# Substitutions in a minibinder against UPF0303 protein EAY64_14755

The target is UPF0303 protein EAY64_14755 from Pseudomonadota.

Target sequence: MSVEDDLQIIAEQEARLAFSQFDSDTVWELGCRLREAARQRGAALAIVITVNQVRRFQLLMAGASANNEDWARRKHNVVQKFERSSLAIGLDCQRQQTNLQEKNGLSLAEHATHGGGFPLRLQGVGCIGSIVVSGLPQRQDHQLVVDVLASMLAIDDLPALDG

Starting minibinder: MSADALAIREVLRLLQEGKRAVNLTVKDEEGNEASAVGLKEDDKIVVDFNSSKNAHYDAEFEKVGDTFKLVKVEGLPREKFEKLLKEATQ

A model of the two together, with the target as the first chain:
Amino acid sequence: MSVEDDLQIIAEQEARLAFSQFDSDTVWELGCRLREAARQRGAALAIVITVNQVRRFQLLMAGASANNEDWARRKHNVVQKFERSSLAIGLDCQRQQTNLQEKNGLSLAEHATHGGGFPLRLQGVGCIGSIVVSGLPQRQDHQLVVDVLASMLAIDDLPALDG
Amino acid sequence: MSADALAIREVLRLLQEGKRAVNLTVKDEEGNEASAVGLKEDDKIVVDFNSSKNAHYDAEFEKVGDTFKLVKVEGLPREKFEKLLKEATQ
Repeated sequence: MSVEDDLQIIAEQEARLAFSQFDSDTVWELGCRLREAARQRGAALAIVITVNQVRRFQLLMAGASANNEDWARRKHNVVQKFERSSLAIGLDCQRQQTNLQEKNGLSLAEHATHGGGFPLRLQGVGCIGSIVVSGLPQRQDHQLVVDVLASMLAIDDLPALDG
Repeated sequence: MSADALAIREVLRLLQEGKRAVNLTVKDEEGNEASAVGLKEDDKIVVDFNSSKNAHYDAEFEKVGDTFKLVKVEGLPREKFEKLLKEATQ
């Protein structure tokens, strides 16, 4: 699957995965579903949900490390800056043979362009935060978030990434 | 050569050849994927890796004379990274 194909899939995921309503109970349910999805895959993740620049959910699963949390923070910074998934930004950089430090003057120590960060969107408003996981290979980190959101929003015809 | 070793080889080659920052993705013959985002500042190289086999890990190198010395690895056991590095440099 090409970078262009992946970007097209991710653009559709980002456009369609938006909540109609969102509150603290939604944050808790989303966080718990992400944990359960990770557990079912035998994965140990850092999970962070940020709303309006406030961390509303943070979990470091048993077996995950401070390194996973640091990756999650850096993925969040990308989503916050661009209001797009961290995988999409990474694929754009790869396609353009550049990186955020050269292109945007953003510190690579503070911005990770690997999959696992996803924009938290509210219909009629746009991006209000981020949903971030870290601990799997990047495509799997990304797709885990997408799968949980799709299930939670009852969307069953959303395209998925390979791998 | 494994995708991880390919990524290590290519990111280090490009940084040694004068690039200050590198973002690349490679695949091995089995279809495994590895990506590297690397930065060189003066005598220090820091590279973020992600691969289908090893997930997220980071490595830091320091240039000492004509060589690079591995300073630290996070997210992967150091011995495993050293094996990949040996594979990458043949």

All structures and outcomes here come from computation, not from measurement.

## Step 1: V22L and V37P

Together, V22L and V37P are predicted to leave binding about the same. Binder position 22, in the first strand, only grazes target N99 as valine and makes no lasting contact as leucine. In the second strand, P37 keeps valine's packing against target H114, gives up L108 and adds a backbone hydrogen bond to N99. Other gains and losses may cancel: binder K40 pairs with target D70, for example, while binder T25 loses its hydrogen bond to target Q94. The starting design stays.

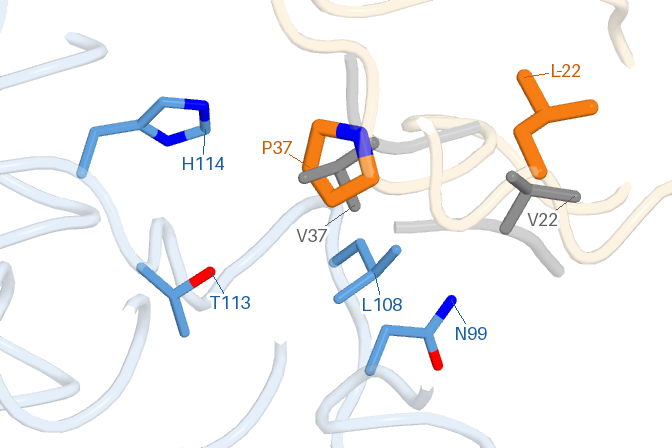
V37P and V22L with target N99, L108, T113 and H114; old side chains are gray, new ones orange and target residues blue. Each close-up shows one of several predicted models, with close polar atoms joined by dashes; the description keeps to bonds found in a majority of the models.

## Step 2: L39N and E74K

L39N with E74K is predicted to boost binding greatly. In the binder's second strand, L39 packs against target Q101 and L108, whereas N39 keeps only Q101. The neighboring binder G38 gains a backbone hydrogen bond to target N99, and binder N23 now rests against target Q94. Position 74, in the fifth strand, only brushes the target, though lysine may suit the nearby target D70 better than glutamate does. Neither substitution can be credited alone, and both carry forward.

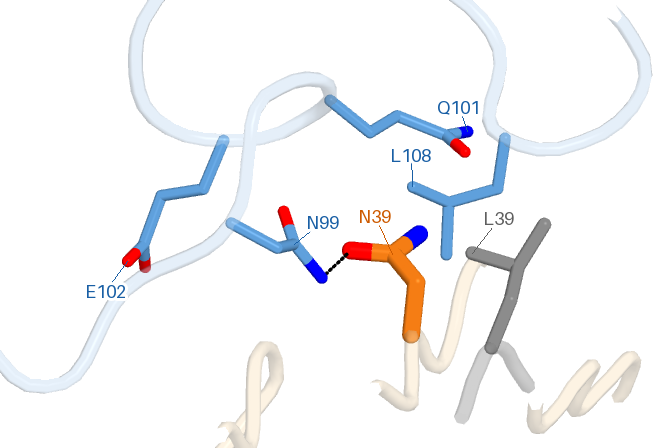
L39N with target N99, Q101, E102 and L108.

## Step 3: N50M

N50M is predicted to diminish binding sharply. Binder N50, in the third strand, sits against target H114, P137 and Q138 and hydrogen-bonds to the Q138 backbone. Methionine is longer and lacks the amide, so it probably cannot fill that role. The model finds no reliable placement for this variant, leaving no new contacts to interpret. N50 stays.

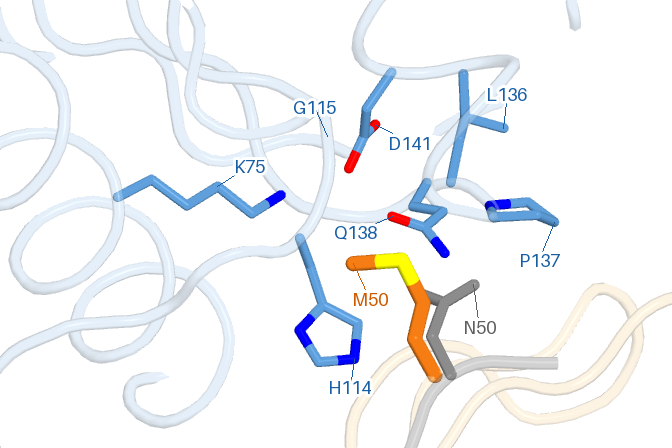
N50M with target residues including H114, P137 and Q138.

## Step 4: N23S and V37I

A large drop in binding is predicted for N23S with V37I. In the best design so far, binder N23 in the first strand hydrogen-bonds to the backbone of target T98, and V37 packs against target L108 and H114. The variant docks differently, with S23 bonding to target N52 and I37 lying against target F22 and I128. Serine may be too short to hold the original bond, but the isoleucine could also be responsible. Both are dropped.

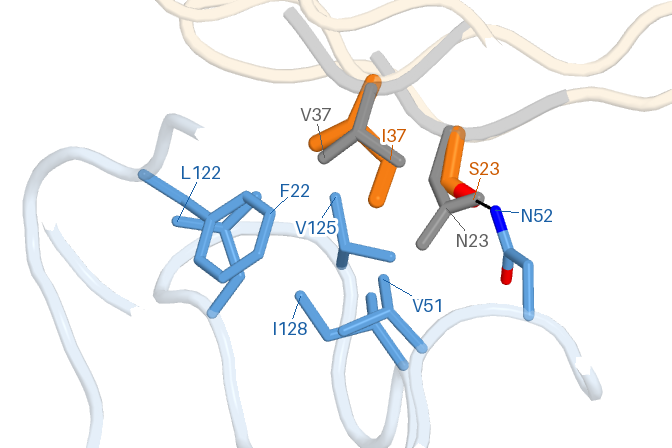
V37I and N23S, with the old binder overlaid on the new pose, near target F22, N52 and I128.

## Step 5: S52W

S52W is predicted to diminish binding. This binder loop position goes from grazing target P137 to packing against it. Aromatic rings often sit well on proline, so the contacts do not explain the loss. Serine is kept.

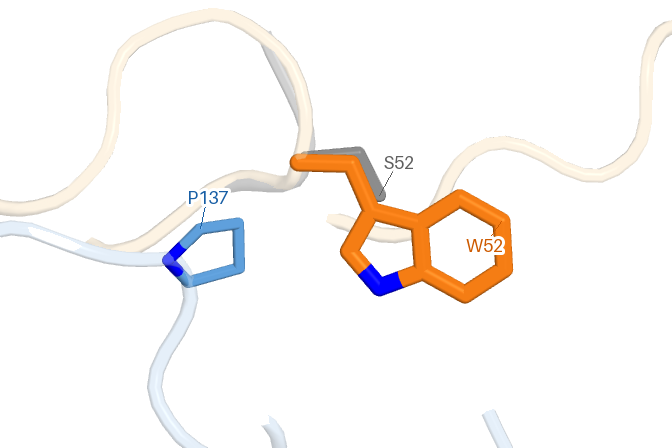
S52W beside target P137.

## Step 6: T25D

With T25D, predicted binding weakens. Binder T25, in the first strand, hydrogen-bonds to target Q94, while D25 lies against target R139. The binder shifts, and its N23 loses both Q94 and the T98 backbone on the target. The small, neutral threonine seems to help hold this strand in place, and it stays.

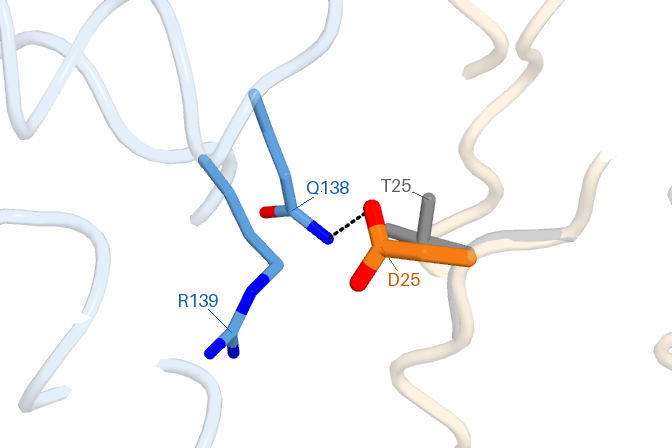
T25D, with the old binder overlaid on the new pose, near target Q138 and R139.

## Step 7: N23D

N23D is predicted to diminish binding severely. Binder D23 hydrogen-bonds to target T113 in place of asparagine's contacts with Q94 and the T98 backbone. Binder T25 also loses target Q94, and binder H56 loses the target L136 backbone. Aspartate has nearly the same shape as asparagine, but its side chain cannot donate a hydrogen bond, which may be what the T98 backbone needs. N23 is retained.

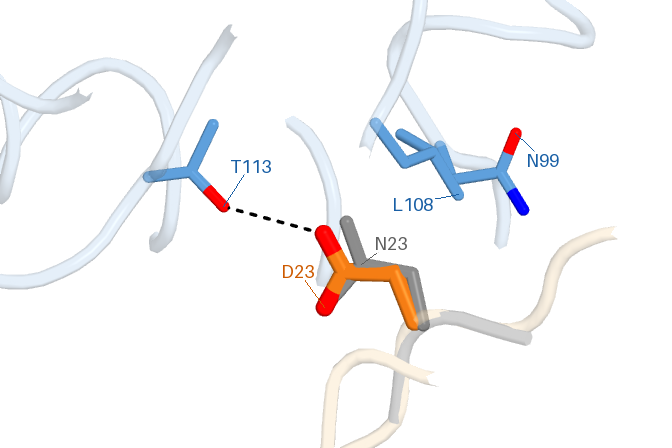
N23D, with the old binder overlaid on the new pose, near target N99, L108 and T113.

## Step 8: R20K

Predicted binding is essentially unchanged by R20K. Neither residue makes a persistent target contact from this binder loop, and both are positive, so there is probably little to disturb. The best design so far keeps R20.

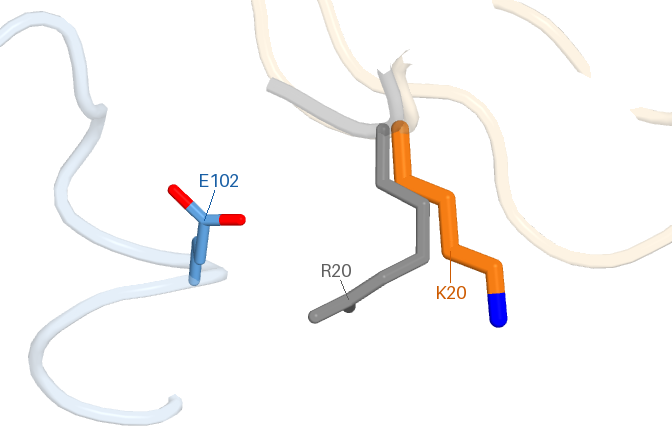
R20K with target E102.

## Step 9: H56E

H56E is predicted to boost binding. In the binder's fourth strand, H56 packs on target W71 and hydrogen-bonds to K75, S134, D141 and the L136 backbone. E56 keeps the W71 packing and the S134 bond, and forms a salt bridge with K75. That charge pair plausibly outweighs the lost bonds and the proximity of the negative target D141. E56 carries forward.

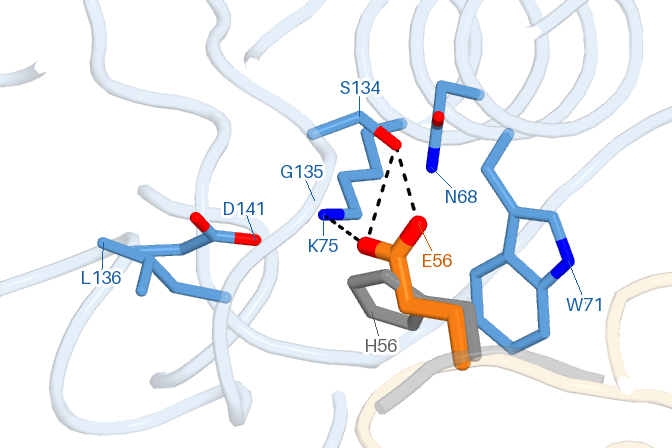
H56E with target residues including W71, K75, S134 and D141.

## Step 10: N50D

N50D is predicted to boost binding. Binder D50 preserves the packing on target H114 and Q138 and the Q138 backbone bond, and it recovers the P137 contact lost in the previous step. Aspartate has asparagine's reach, and its carboxylate may be a better acceptor for a backbone NH. It joins the best design so far.

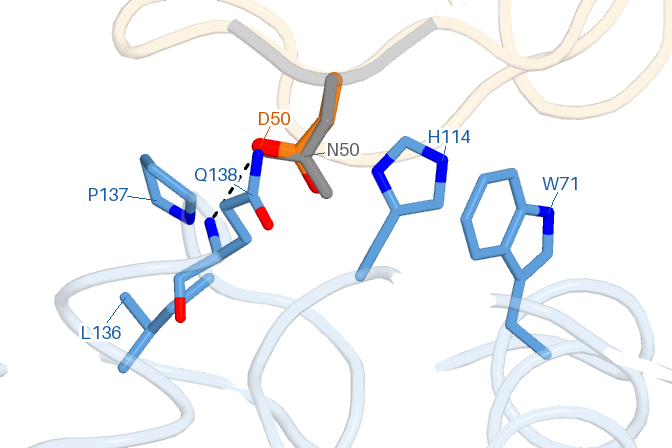
N50D with target residues including H114, P137 and Q138.

## Step 11: N39Y and D50Q

Combining N39Y and D50Q is predicted to diminish binding heavily. Binder Y39 loses asparagine's contact with target Q101, and binder E41 loses its hydrogen bond to the same residue. Binder Q50 touches only target H114, giving up P137 and Q138. Both replacements are larger and may fit poorly, but their effects cannot be separated. Neither is kept.

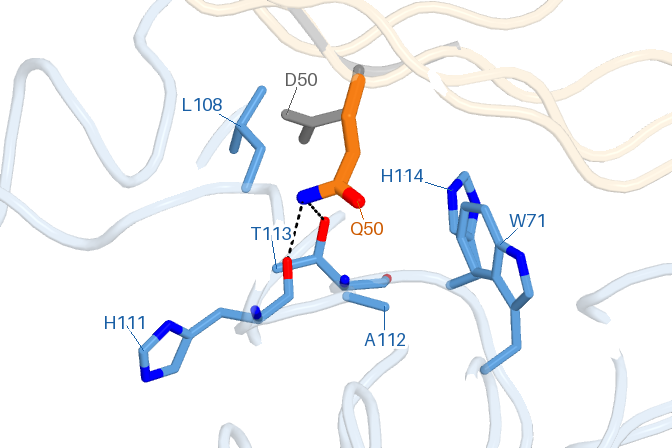
D50Q, with the old binder overlaid on the new pose, near target residues including W71, L108 and H114.

## Step 12: N23D

In the design now carrying E56 and D50, N23D is predicted to diminish binding, though less than in step 7. Binder D23 packs against target C93 and Q94 but lacks the T98 backbone bond. Losing that bond in both backgrounds supports the idea that this position needs a donor. N23 stays.

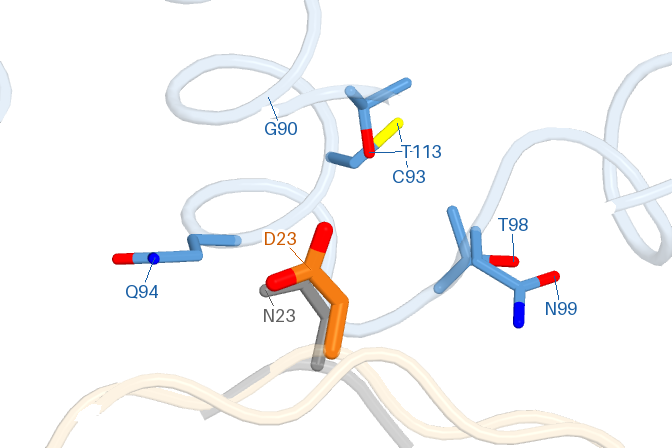
N23D with target residues including C93, Q94 and T98.

## Step 13: E56L

E56L brings a steep fall in predicted binding. Binder L56 still packs on target W71, but it loses the K75 salt bridge and the hydrogen bonds that glutamate makes in this design to S134 and the G135 backbone. Since histidine also makes polar contacts here, hydrophobic packing alone appears insufficient. E56 remains.

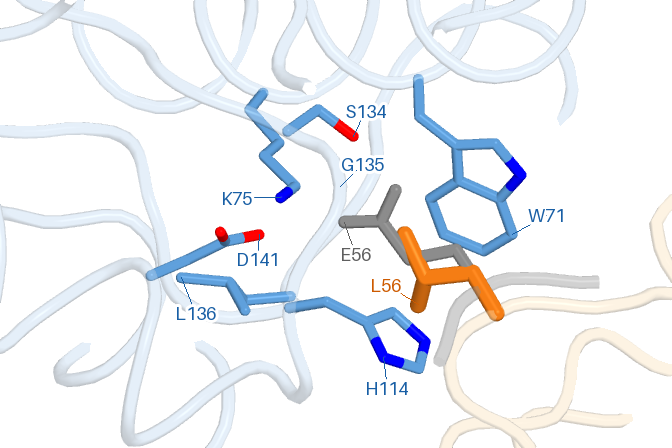
E56L with target residues including W71, K75, S134 and G135.

## Step 14: N23V and D50E

N23V with D50E is predicted to diminish binding greatly. Binder V23 packs against target Q94, T98 and N99, but its side chain cannot hydrogen-bond to the T98 backbone. Binder E50 retains aspartate's contacts and adds a hydrogen bond to target Q138. The contacts point toward position 23, although a cost from the longer glutamate cannot be excluded. Both are discarded.

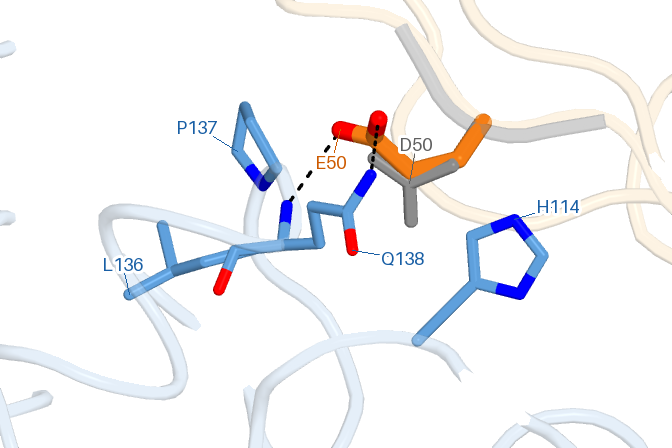
D50E with target H114, L136, P137 and Q138.

## Step 15: E41F and K74N

For E41F with K74N, the prediction is much weaker binding. In the binder's second strand, E41 hydrogen-bonds to target Q101, whereas F41 packs against N99, Q101 and L108. Binder N74 loses lysine's faint contacts with target N67 and D70. The binder shifts, breaking the bonds from its N23 and T25 to target T98 and Q94. The added packing does not seem to compensate, and neither substitution carries forward.

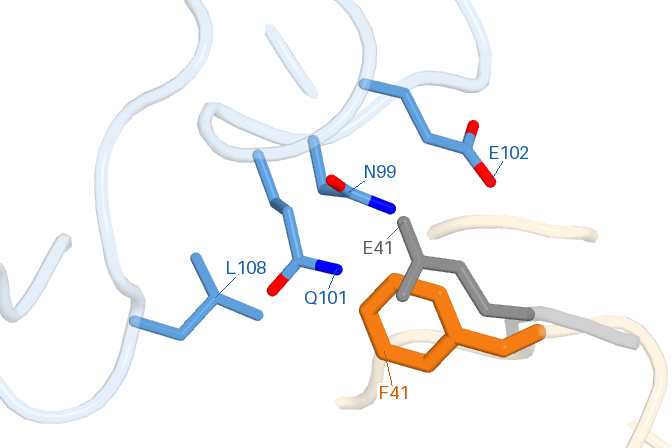
E41F, with the old binder overlaid on the new pose, near target N99, Q101, E102 and L108.

## Step 16: A55G and E56R

A55G and E56R together are predicted to diminish binding sharply. Glycine removes the methyl group with which binder loop residue A55 packs against target L136 and P137. Binder R56 forms a salt bridge with target D141, but it places a positive charge beside K75 and loses the S134 bond. Either the lost packing or the reversed charge could be costly. A55 and E56 stay.

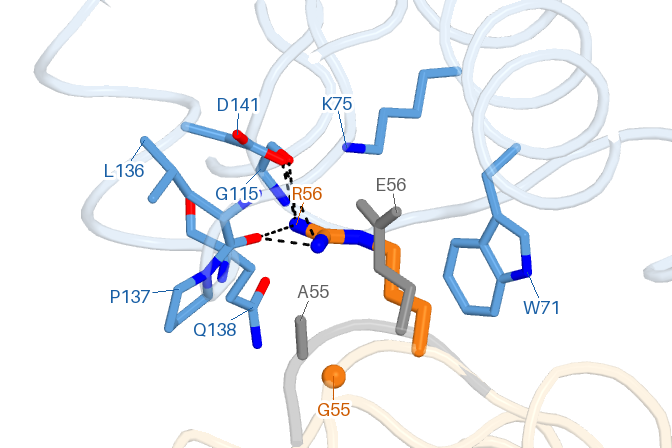
E56R and A55G with target residues including K75, L136, P137 and D141.

## The resulting design

The best design overall comes from step 10 and carries L39N, N50D, H56E and E74K. It is predicted to bind far better than the starting design, with a confidently modelled interface.

Final sequence: MSADALAIREVLRLLQEGKRAVNLTVKDEEGNEASAVGNKEDDKIVVDFDSSKNAEYDAEFEKVGDTFKLVKVKGLPREKFEKLLKEATQ

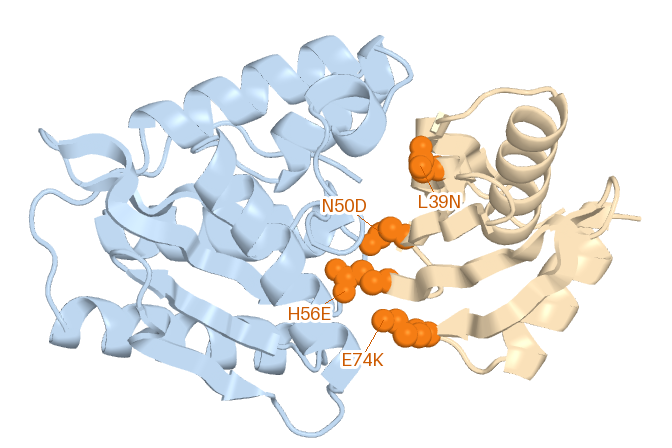
The final complex, with the target pale blue, the binder pale orange and side chains that differ from the start as orange spheres.

## What this target wants from a binder

The predictions favor polar side chains of the right length along the binder's strands. Position 56 does best with glutamate, which lies against target W71, pairs with K75 and bonds to S134. Position 50 favors a short hydrogen-bond acceptor, preferably aspartate, at the target Q138 backbone. Position 23 favors asparagine for the target T98 backbone, supported by binder T25 at target Q94.

The preferred design also keeps binder D48 paired with target R74, binder A55 against target L136 and P137, and binder N39 and E41 at target Q101, though none of these is tested alone. The gain from N39 and K74 belongs to them as a pair.

The predictions argue against aspartate at binder positions 23 or 25, methionine at 50, tryptophan at 52 and leucine at 56. More broadly, they disfavor trading a hydrogen bond or salt bridge for hydrophobic bulk at this site.